# Fitting a minibinder to a DUF1667 protein

The target is a DUF1667 domain-containing protein from the bacterium Megasphaera. Its binding site combines a stretch of strands, one face of a helix and the loops around them.

Target sequence: MSTEEKYLNCINCPMGCKIHVTLNADTIITISGNTCPRGEVYARQEIINPQRMLTTTVRIQGGMLPLLPVVSQSTLPKRLIFDCVKVLQGVQIKAPVKMGDVIVHNILNSGVDIIASRDVKEKST

The starting design is a helical minibinder of 88 residues: MNVEDLVQFFFANFPAGDDEDFEEVAKMVLKAAKKDPKKVIDEVALVFGVFDEEIAKKGKEITEVLQEYANNEISVEEAVEKFLEIRS

In silico complex, binder last:
Amino acid sequence: MSTEEKYLNCINCPMGCKIHVTLNADTIITISGNTCPRGEVYARQEIINPQRMLTTTVRIQGGMLPLLPVVSQSTLPKRLIFDCVKVLQGVQIKAPVKMGDVIVHNILNSGVDIIASRDVKEKST
Amino acid sequence: MNVEDLVQFFFANFPAGDDEDFEEVAKMVLKAAKKDPKKVIDEVALVFGVFDEEIAKKGKEITEVLQEYANNEISVEEAVEKFLEIRS
Repeated sequence: MSTEEKYLNCINCPMGCKIHVTLNADTIITISGNTCPRGEVYARQEIINPQRMLTTTVRIQGGMLPLLPVVSQSTLPKRLIFDCVKVLQGVQIKAPVKMGDVIVHNILNSGVDIIASRDVKEKST
Repeated sequence: MNVEDLVQFFFANFPAGDDEDFEEVAKMVLKAAKKDPKKVIDEVALVFGVFDEEIAKKGKEITEVLQEYANNEISVEEAVEKFLEIRS
């Protein structure tokens, strides 16, 4: 009898419930720890199609910093996160960059842009 | 996977994600730190350090755990547990 356990932090309300999910062969057996029905819905959707915000860095040339912080415009399918990080490792951007600038449009055909989350000014050499 | 990619993937799983996914990546980072502790520690400090002061402080705490593990002062299980504490 093979049972998997997952722990989730619900994002639907200020409570931030820690939700405990048990599964057998990808079938949800139990959901507990939620304080409202939205927590259960969140947990079920998260199991079927996990979504994550991606926050990481890309290399930047001539900037006050050697790395530019970036964030996904919205959540991405979790299954894409590793490949997104790999794509972003190959990206080279020239300073200056302003917060909100699109760094990668429609990453991996996800419909999601990767944007700068910080200004990086040009380095004076 | 090189150290730079690994640390960025570790960071990507650090602010959000379930504990199981984070633990898997954390063990990979710890394994890399056994081989080349200076390189891994420097990369963690760099990546976490380009964010705000709170994240940079957490990065410093993570580098201390990496050093303890690389020095054989703690087990892999203890190091992961410390990472989870820093994350929370």

On the target, the strands present T55, T56, T57, L67 and P69, with P66 on an adjoining loop. The helix offers a nonpolar patch of I81, F82 and V85, flanked by K78 and Q89, while R52, R59 and R118 add positive charge to the site.

All structures and binding effects here are model predictions, so experiments could tell a different story. Each candidate makes one mutation in the best design so far and is compared with that design.

## The polar rim and the target's strands

The first candidate carries E4→G in the binder's first helix, and predicted affinity is essentially unchanged. The glutamate only grazes the target's R59 and Q89, and the glycine makes no lasting contact. An acid near an arginine can look useful, but such a marginal encounter apparently contributes little. The starting design stays in place.

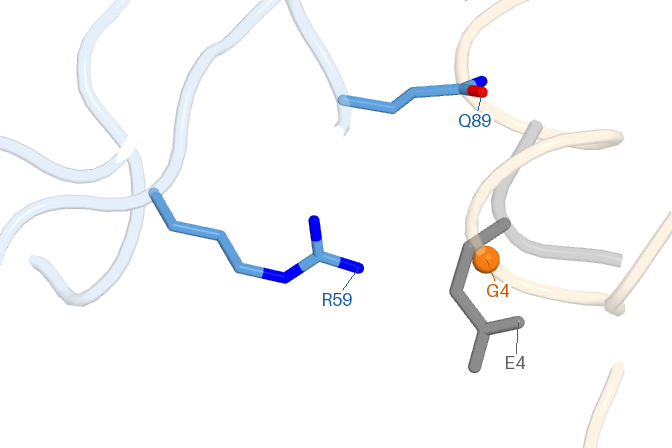
E4→G near the target's R59 and Q89, with the old side chain in gray, the new one in orange and target residues in blue. These views use one predicted model apiece and draw its polar contacts as dashes; the description keeps to bonds found in a majority of the models.

With V50→E, in the binder's third helix, predicted binding is far weaker. The valine rests against the target's P69 and forms a backbone hydrogen bond with its R118. With glutamate, the model cannot settle on a bound arrangement, so there are no new contacts to inspect. A likely cause is the cost of pulling a charged group out of water and into a nonpolar contact.

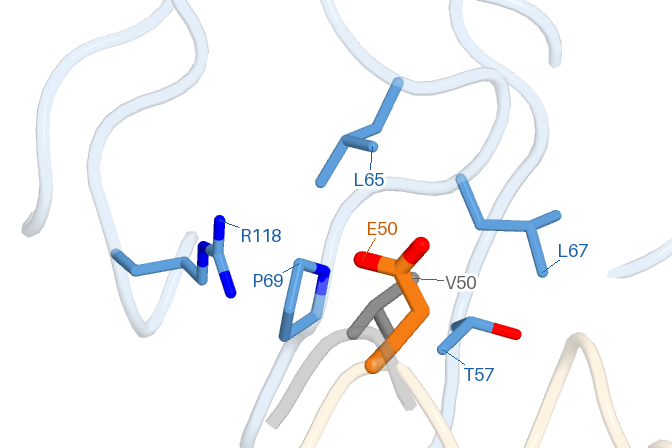
V50→E with the target's T57, L65, L67, P69 and R118.

Next comes D21→Y in the binder's second helix, and predicted affinity decreases. The aspartate forms a salt bridge with the target's K78, whereas the uncharged tyrosine finds no steady partner. The bridge between the binder's D18 and the target's R52 disappears too, suggesting that charge pairing helps hold this edge of the interface.

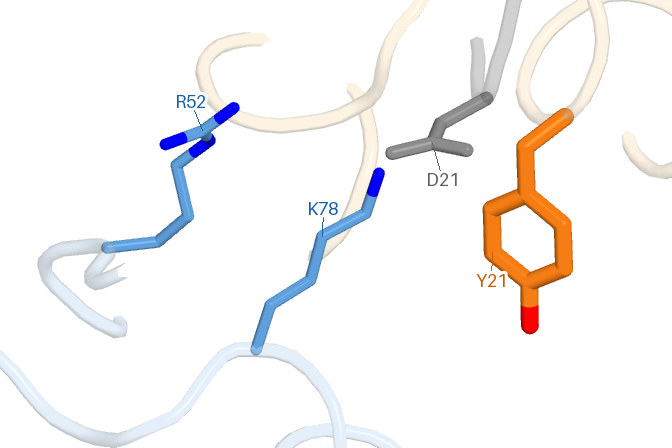
D21→Y beside the target's R52 and K78.

Back on the third helix, V50→N sharply reduces predicted affinity. Where valine has its contacts with the target's P69 and R118, asparagine leaves the binder without a reliable placement. Asparagine is neutral and close to valine in size, so charge and length alone cannot account for both results at this position. The shared problem is probably polarity.

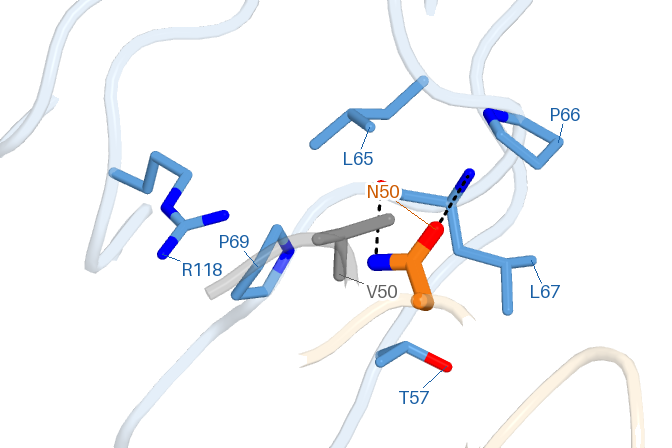
V50→N among the target's T57, L65, P66, L67, P69 and R118.

The mutation Q8→Y, in the first helix, makes predicted binding much weaker. Glutamine hydrogen-bonds to the target's T57 and lies against its Q89, spanning strand and helix. The tyrosine version yields no trustworthy complex. Its rigid ring may be unable to fit where a slender, flexible amide does.

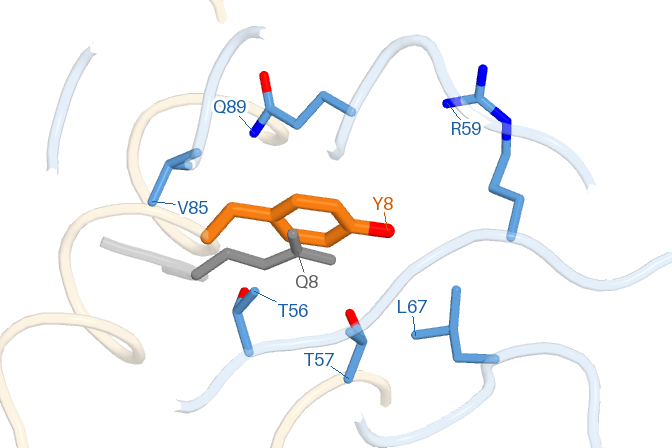
Q8→Y with the target's T56, T57, R59, L67, V85 and Q89.

Predicted affinity decreases with V50→A, though less than with the polar replacements. Alanine keeps both the contact with the target's P69 and the backbone hydrogen bond to R118, and the binder's F51 even picks up the target's T56. A small nonpolar group seems enough to preserve the arrangement, while valine's extra carbons probably fill the space better.

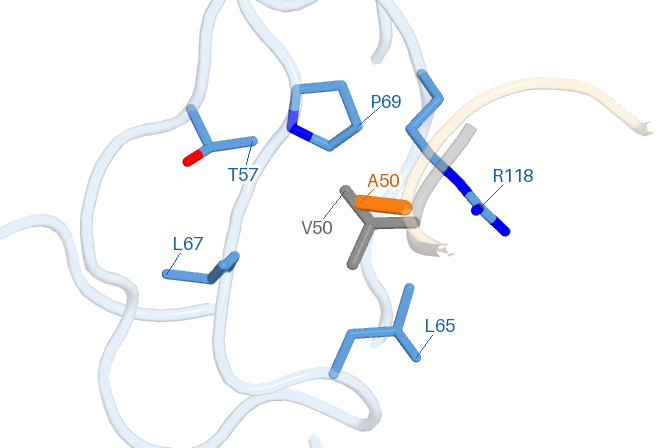
V50→A alongside the target's T57, L65, L67, P69 and R118.

One turn away on the same helix, L46→E weakens predicted binding. Leucine covers the target's P66 and L67, but glutamate keeps only L67. Farther off, the binder's D5 loses touch with the target's Q89, and its D18 loses the salt bridge to R52. A carboxylate is a poor match for proline and leucine, and the distant losses hint that the whole binder shifts. The starting design is still the best design so far.

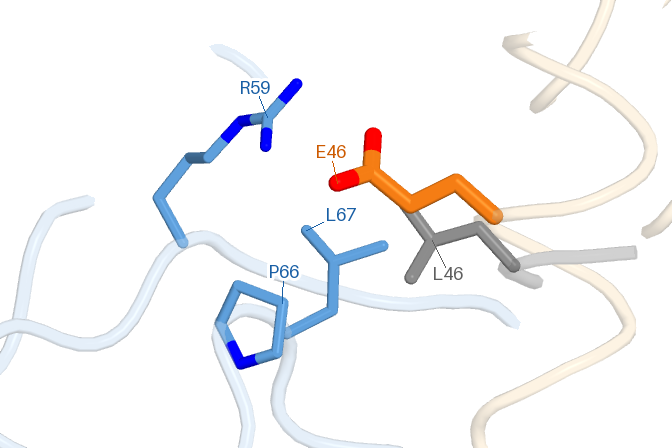
L46→E near the target's R59, P66 and L67.

## Nonpolar contacts on the helix and strands

In the binder's first helix, F9→L increases predicted affinity. Phenylalanine contacts the target's I81, F82 and V85, while leucine reaches just F82 and V85. Meanwhile, the binder's F51 gains contact with the target's T56. The smaller side chain may let the binder sit more comfortably against the strands while still covering nonpolar surface on the helix. L9 is carried forward.

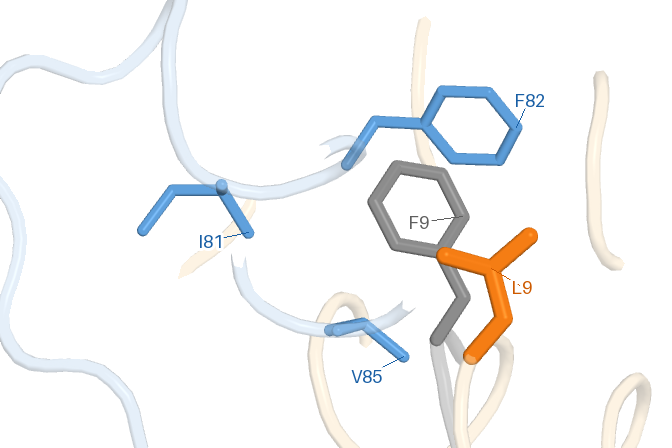
F9→L against the target's I81, F82 and V85.

The next candidate adds F51→A, in the loop after the third helix, and predicted binding is far weaker. The phenylalanine ring spreads across the target's T55, T56, T57 and P69, whereas alanine merely brushes R118. Threonines are polar, but each has a methyl group, so a row of them can support an aromatic ring. Removing the ring probably strips out a major anchor.

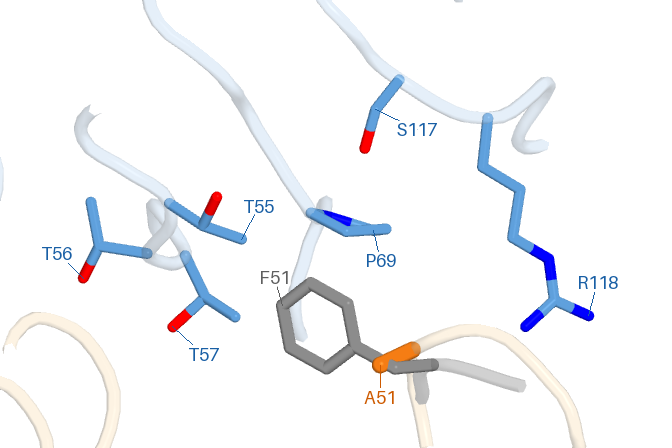
F51→A with the target's T55, T56, T57, P69, S117 and R118.

For L46→F, in the third helix, the result is a large decrease in predicted affinity. Leucine's fit against the target's P66 and L67 gives way to a complex too uncertain to interpret. Taken with the glutamate result, this suggests that the position depends on shape as well as nonpolar character. Leucine stays.

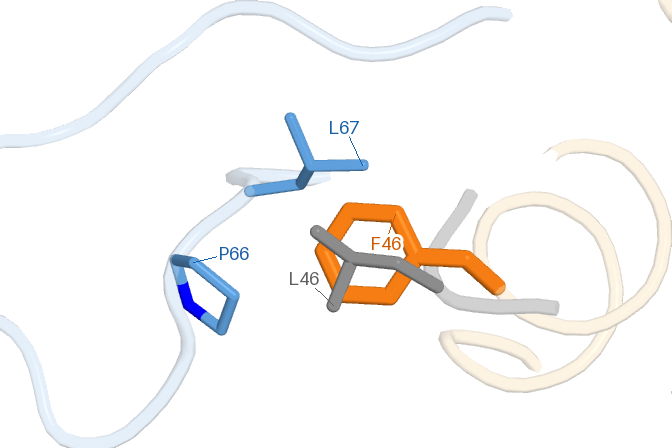
L46→F beside the target's P66 and L67.

With F11→M, in the first helix, predicted binding is stronger. Phenylalanine lies on the target's T55 and T56, methionine touches only T56, and the hydrogen bond from the binder's Q8 to the target's T57 drops out in this comparison. The contacts do not explain the gain, although a flexible side chain might be easier to accommodate here than a ring. M11 joins L9 in the best design so far.

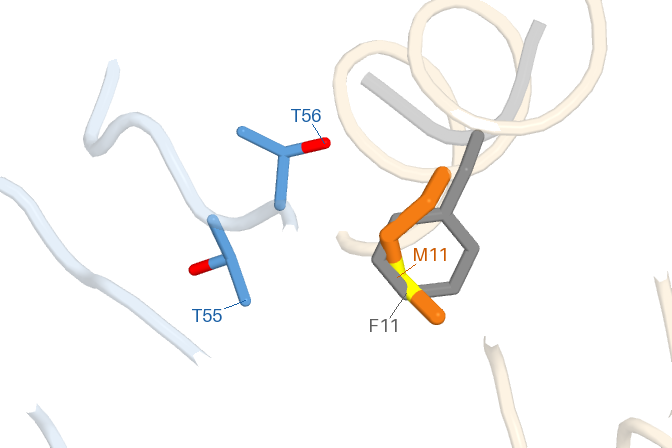
F11→M next to the target's T55 and T56.

Further along that helix, N13→M raises predicted affinity. Asparagine has no stable contact with the target, but methionine reaches its I81 and F82. The binder's A16 also gains a backbone hydrogen bond with the target's R52. The longer, nonpolar side chain plausibly helps by burying more of the helical patch, including I81, which position 9 no longer touches. M13 is kept along with L9 and M11.

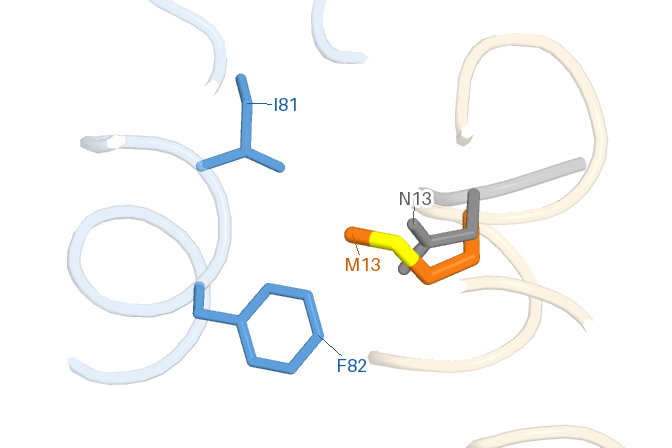
N13→M with the target's I81 and F82.

## Where the target's loops meet its strands

P15→V, in the loop after the binder's first helix, leaves predicted binding about the same. Proline only skims the target's T55 and valine settles against it, but the backbone hydrogen bond between the binder's A16 and the target's R52 is lost. The gain and loss may cancel, and the mutation is not retained.

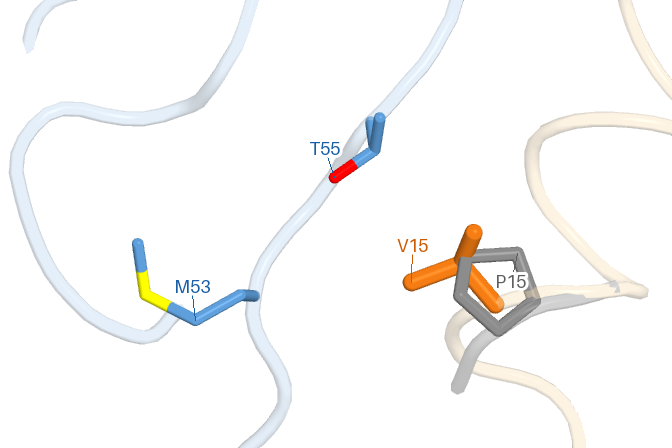
P15→V near the target's M53 and T55.

Within the first helix, A12→V lowers predicted affinity. Alanine sits just within reach of the target's L54, T55, T56 and V85, and valine makes firmer contact with L54, T56 and V85. The binder's Q8 gains a hydrogen bond to the target's Q89, while its M11 comes away from T56. The added bulk may wedge neighboring residues out of place, and valine's branching near the backbone also suits a helix less well than alanine does.

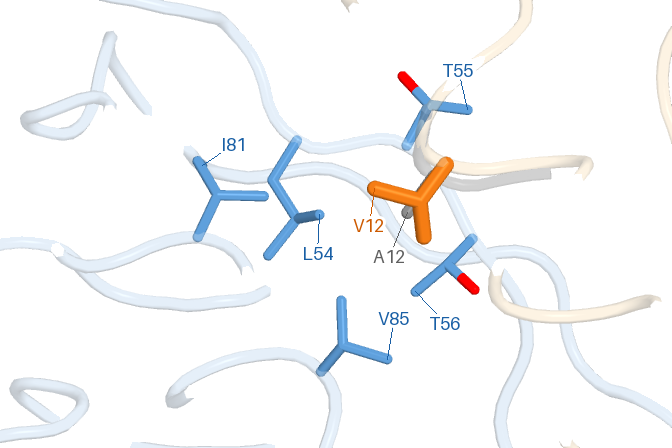
A12→V among the target's L54, T55, T56, I81 and V85.

L46→F comes up again, now with M11 and M13 present, and predicted binding is much weaker. This time the ring can be placed, and it touches the target's P66 and L67 just as leucine does. The losses appear elsewhere: the binder's V47 leaves the target's L67, and its M13 leaves F82. A ring too bulky for this spot would be consistent with both phenylalanine results.

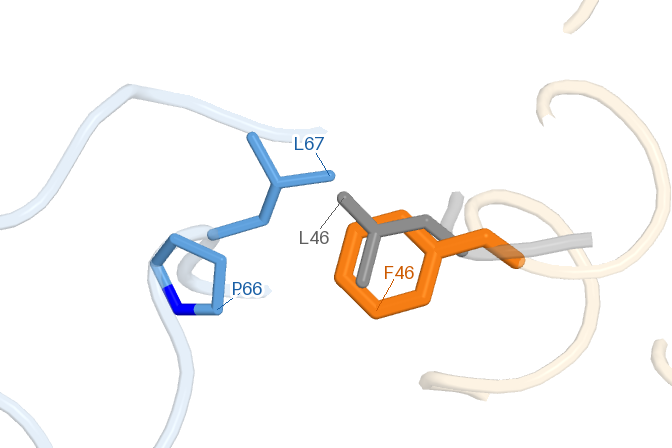
L46→F shown with the target's P66 and L67.

With A16→W, in the loop after the first helix, predicted affinity holds roughly steady. Alanine lies against the target's R52 and makes a backbone hydrogen bond with it. Tryptophan instead rests on M53 and L54 and hydrogen-bonds to T55. The binder's D18 gains a salt bridge to the target's R52 and packing against K78, and its V50 reaches L67. This richer set of contacts brings no clear benefit, for reasons the contacts do not reveal, and alanine remains.

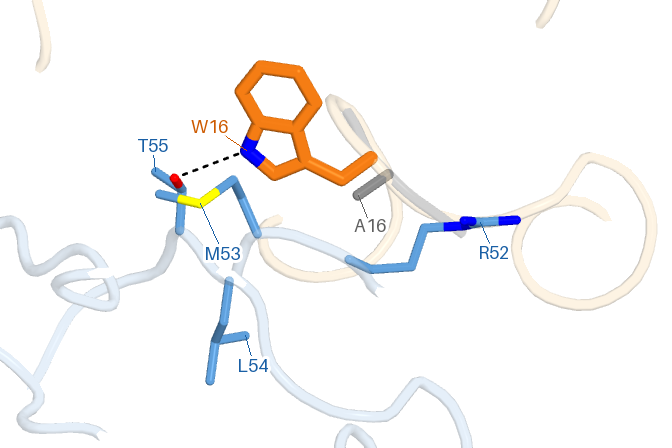
A16→W with the target's R52, M53, L54 and T55.

## The interface as a whole

The best design overall combines F9→L, F11→M and N13→M. Its predicted binding is far stronger than that of the starting design, and its interface is modelled with confidence.

Final sequence: MNVEDLVQLFMAMFPAGDDEDFEEVAKMVLKAAKKDPKKVIDEVALVFGVFDEEIAKKGKEITEVLQEYANNEISVEEAVEKFLEIRS

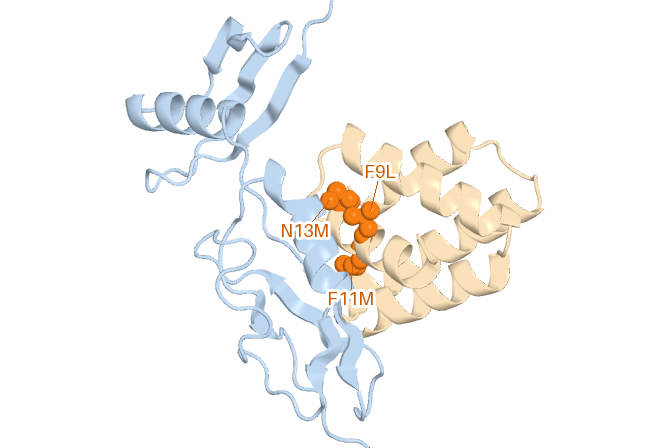
The whole final complex, with the target in pale blue, the binder in pale orange and the side chains changed by F9→L, F11→M and N13→M as orange spheres.

Along the binder's first helix, the predictions favor flexible, nonpolar side chains. In the final model, L9 meets the target's V85, M13 covers I81 and F82, and M11 lies on T56. Leucine at 9 and methionine at 11 are preferred to phenylalanine, and position 12 does better with a small alanine than with valine.

Across the strands and nearby loops, the predictions favor nonpolar groups of particular sizes. Position 51 benefits from its aromatic ring over the target's T55, T56, T57 and P69. Position 50 suits valine, which touches L65 and P69 and makes a backbone hydrogen bond with R118. Position 46 suits leucine against P66 and L67, with the binder's V47 also resting on L67.

Polar contacts complete the modelled interface. The binder's D18 and D21 pair with the target's K78, and its D5 pairs with R59. In the final model, the binder's Q8 lies against Q89 and makes hydrogen bonds involving backbone atoms with T56 and T57. The predictions favor keeping the acid at 21 and the glutamine at 8 over tyrosine at either position. They argue most strongly against that tyrosine at 8, a polar side chain at 50, phenylalanine at 46 and the loss of the ring at 51.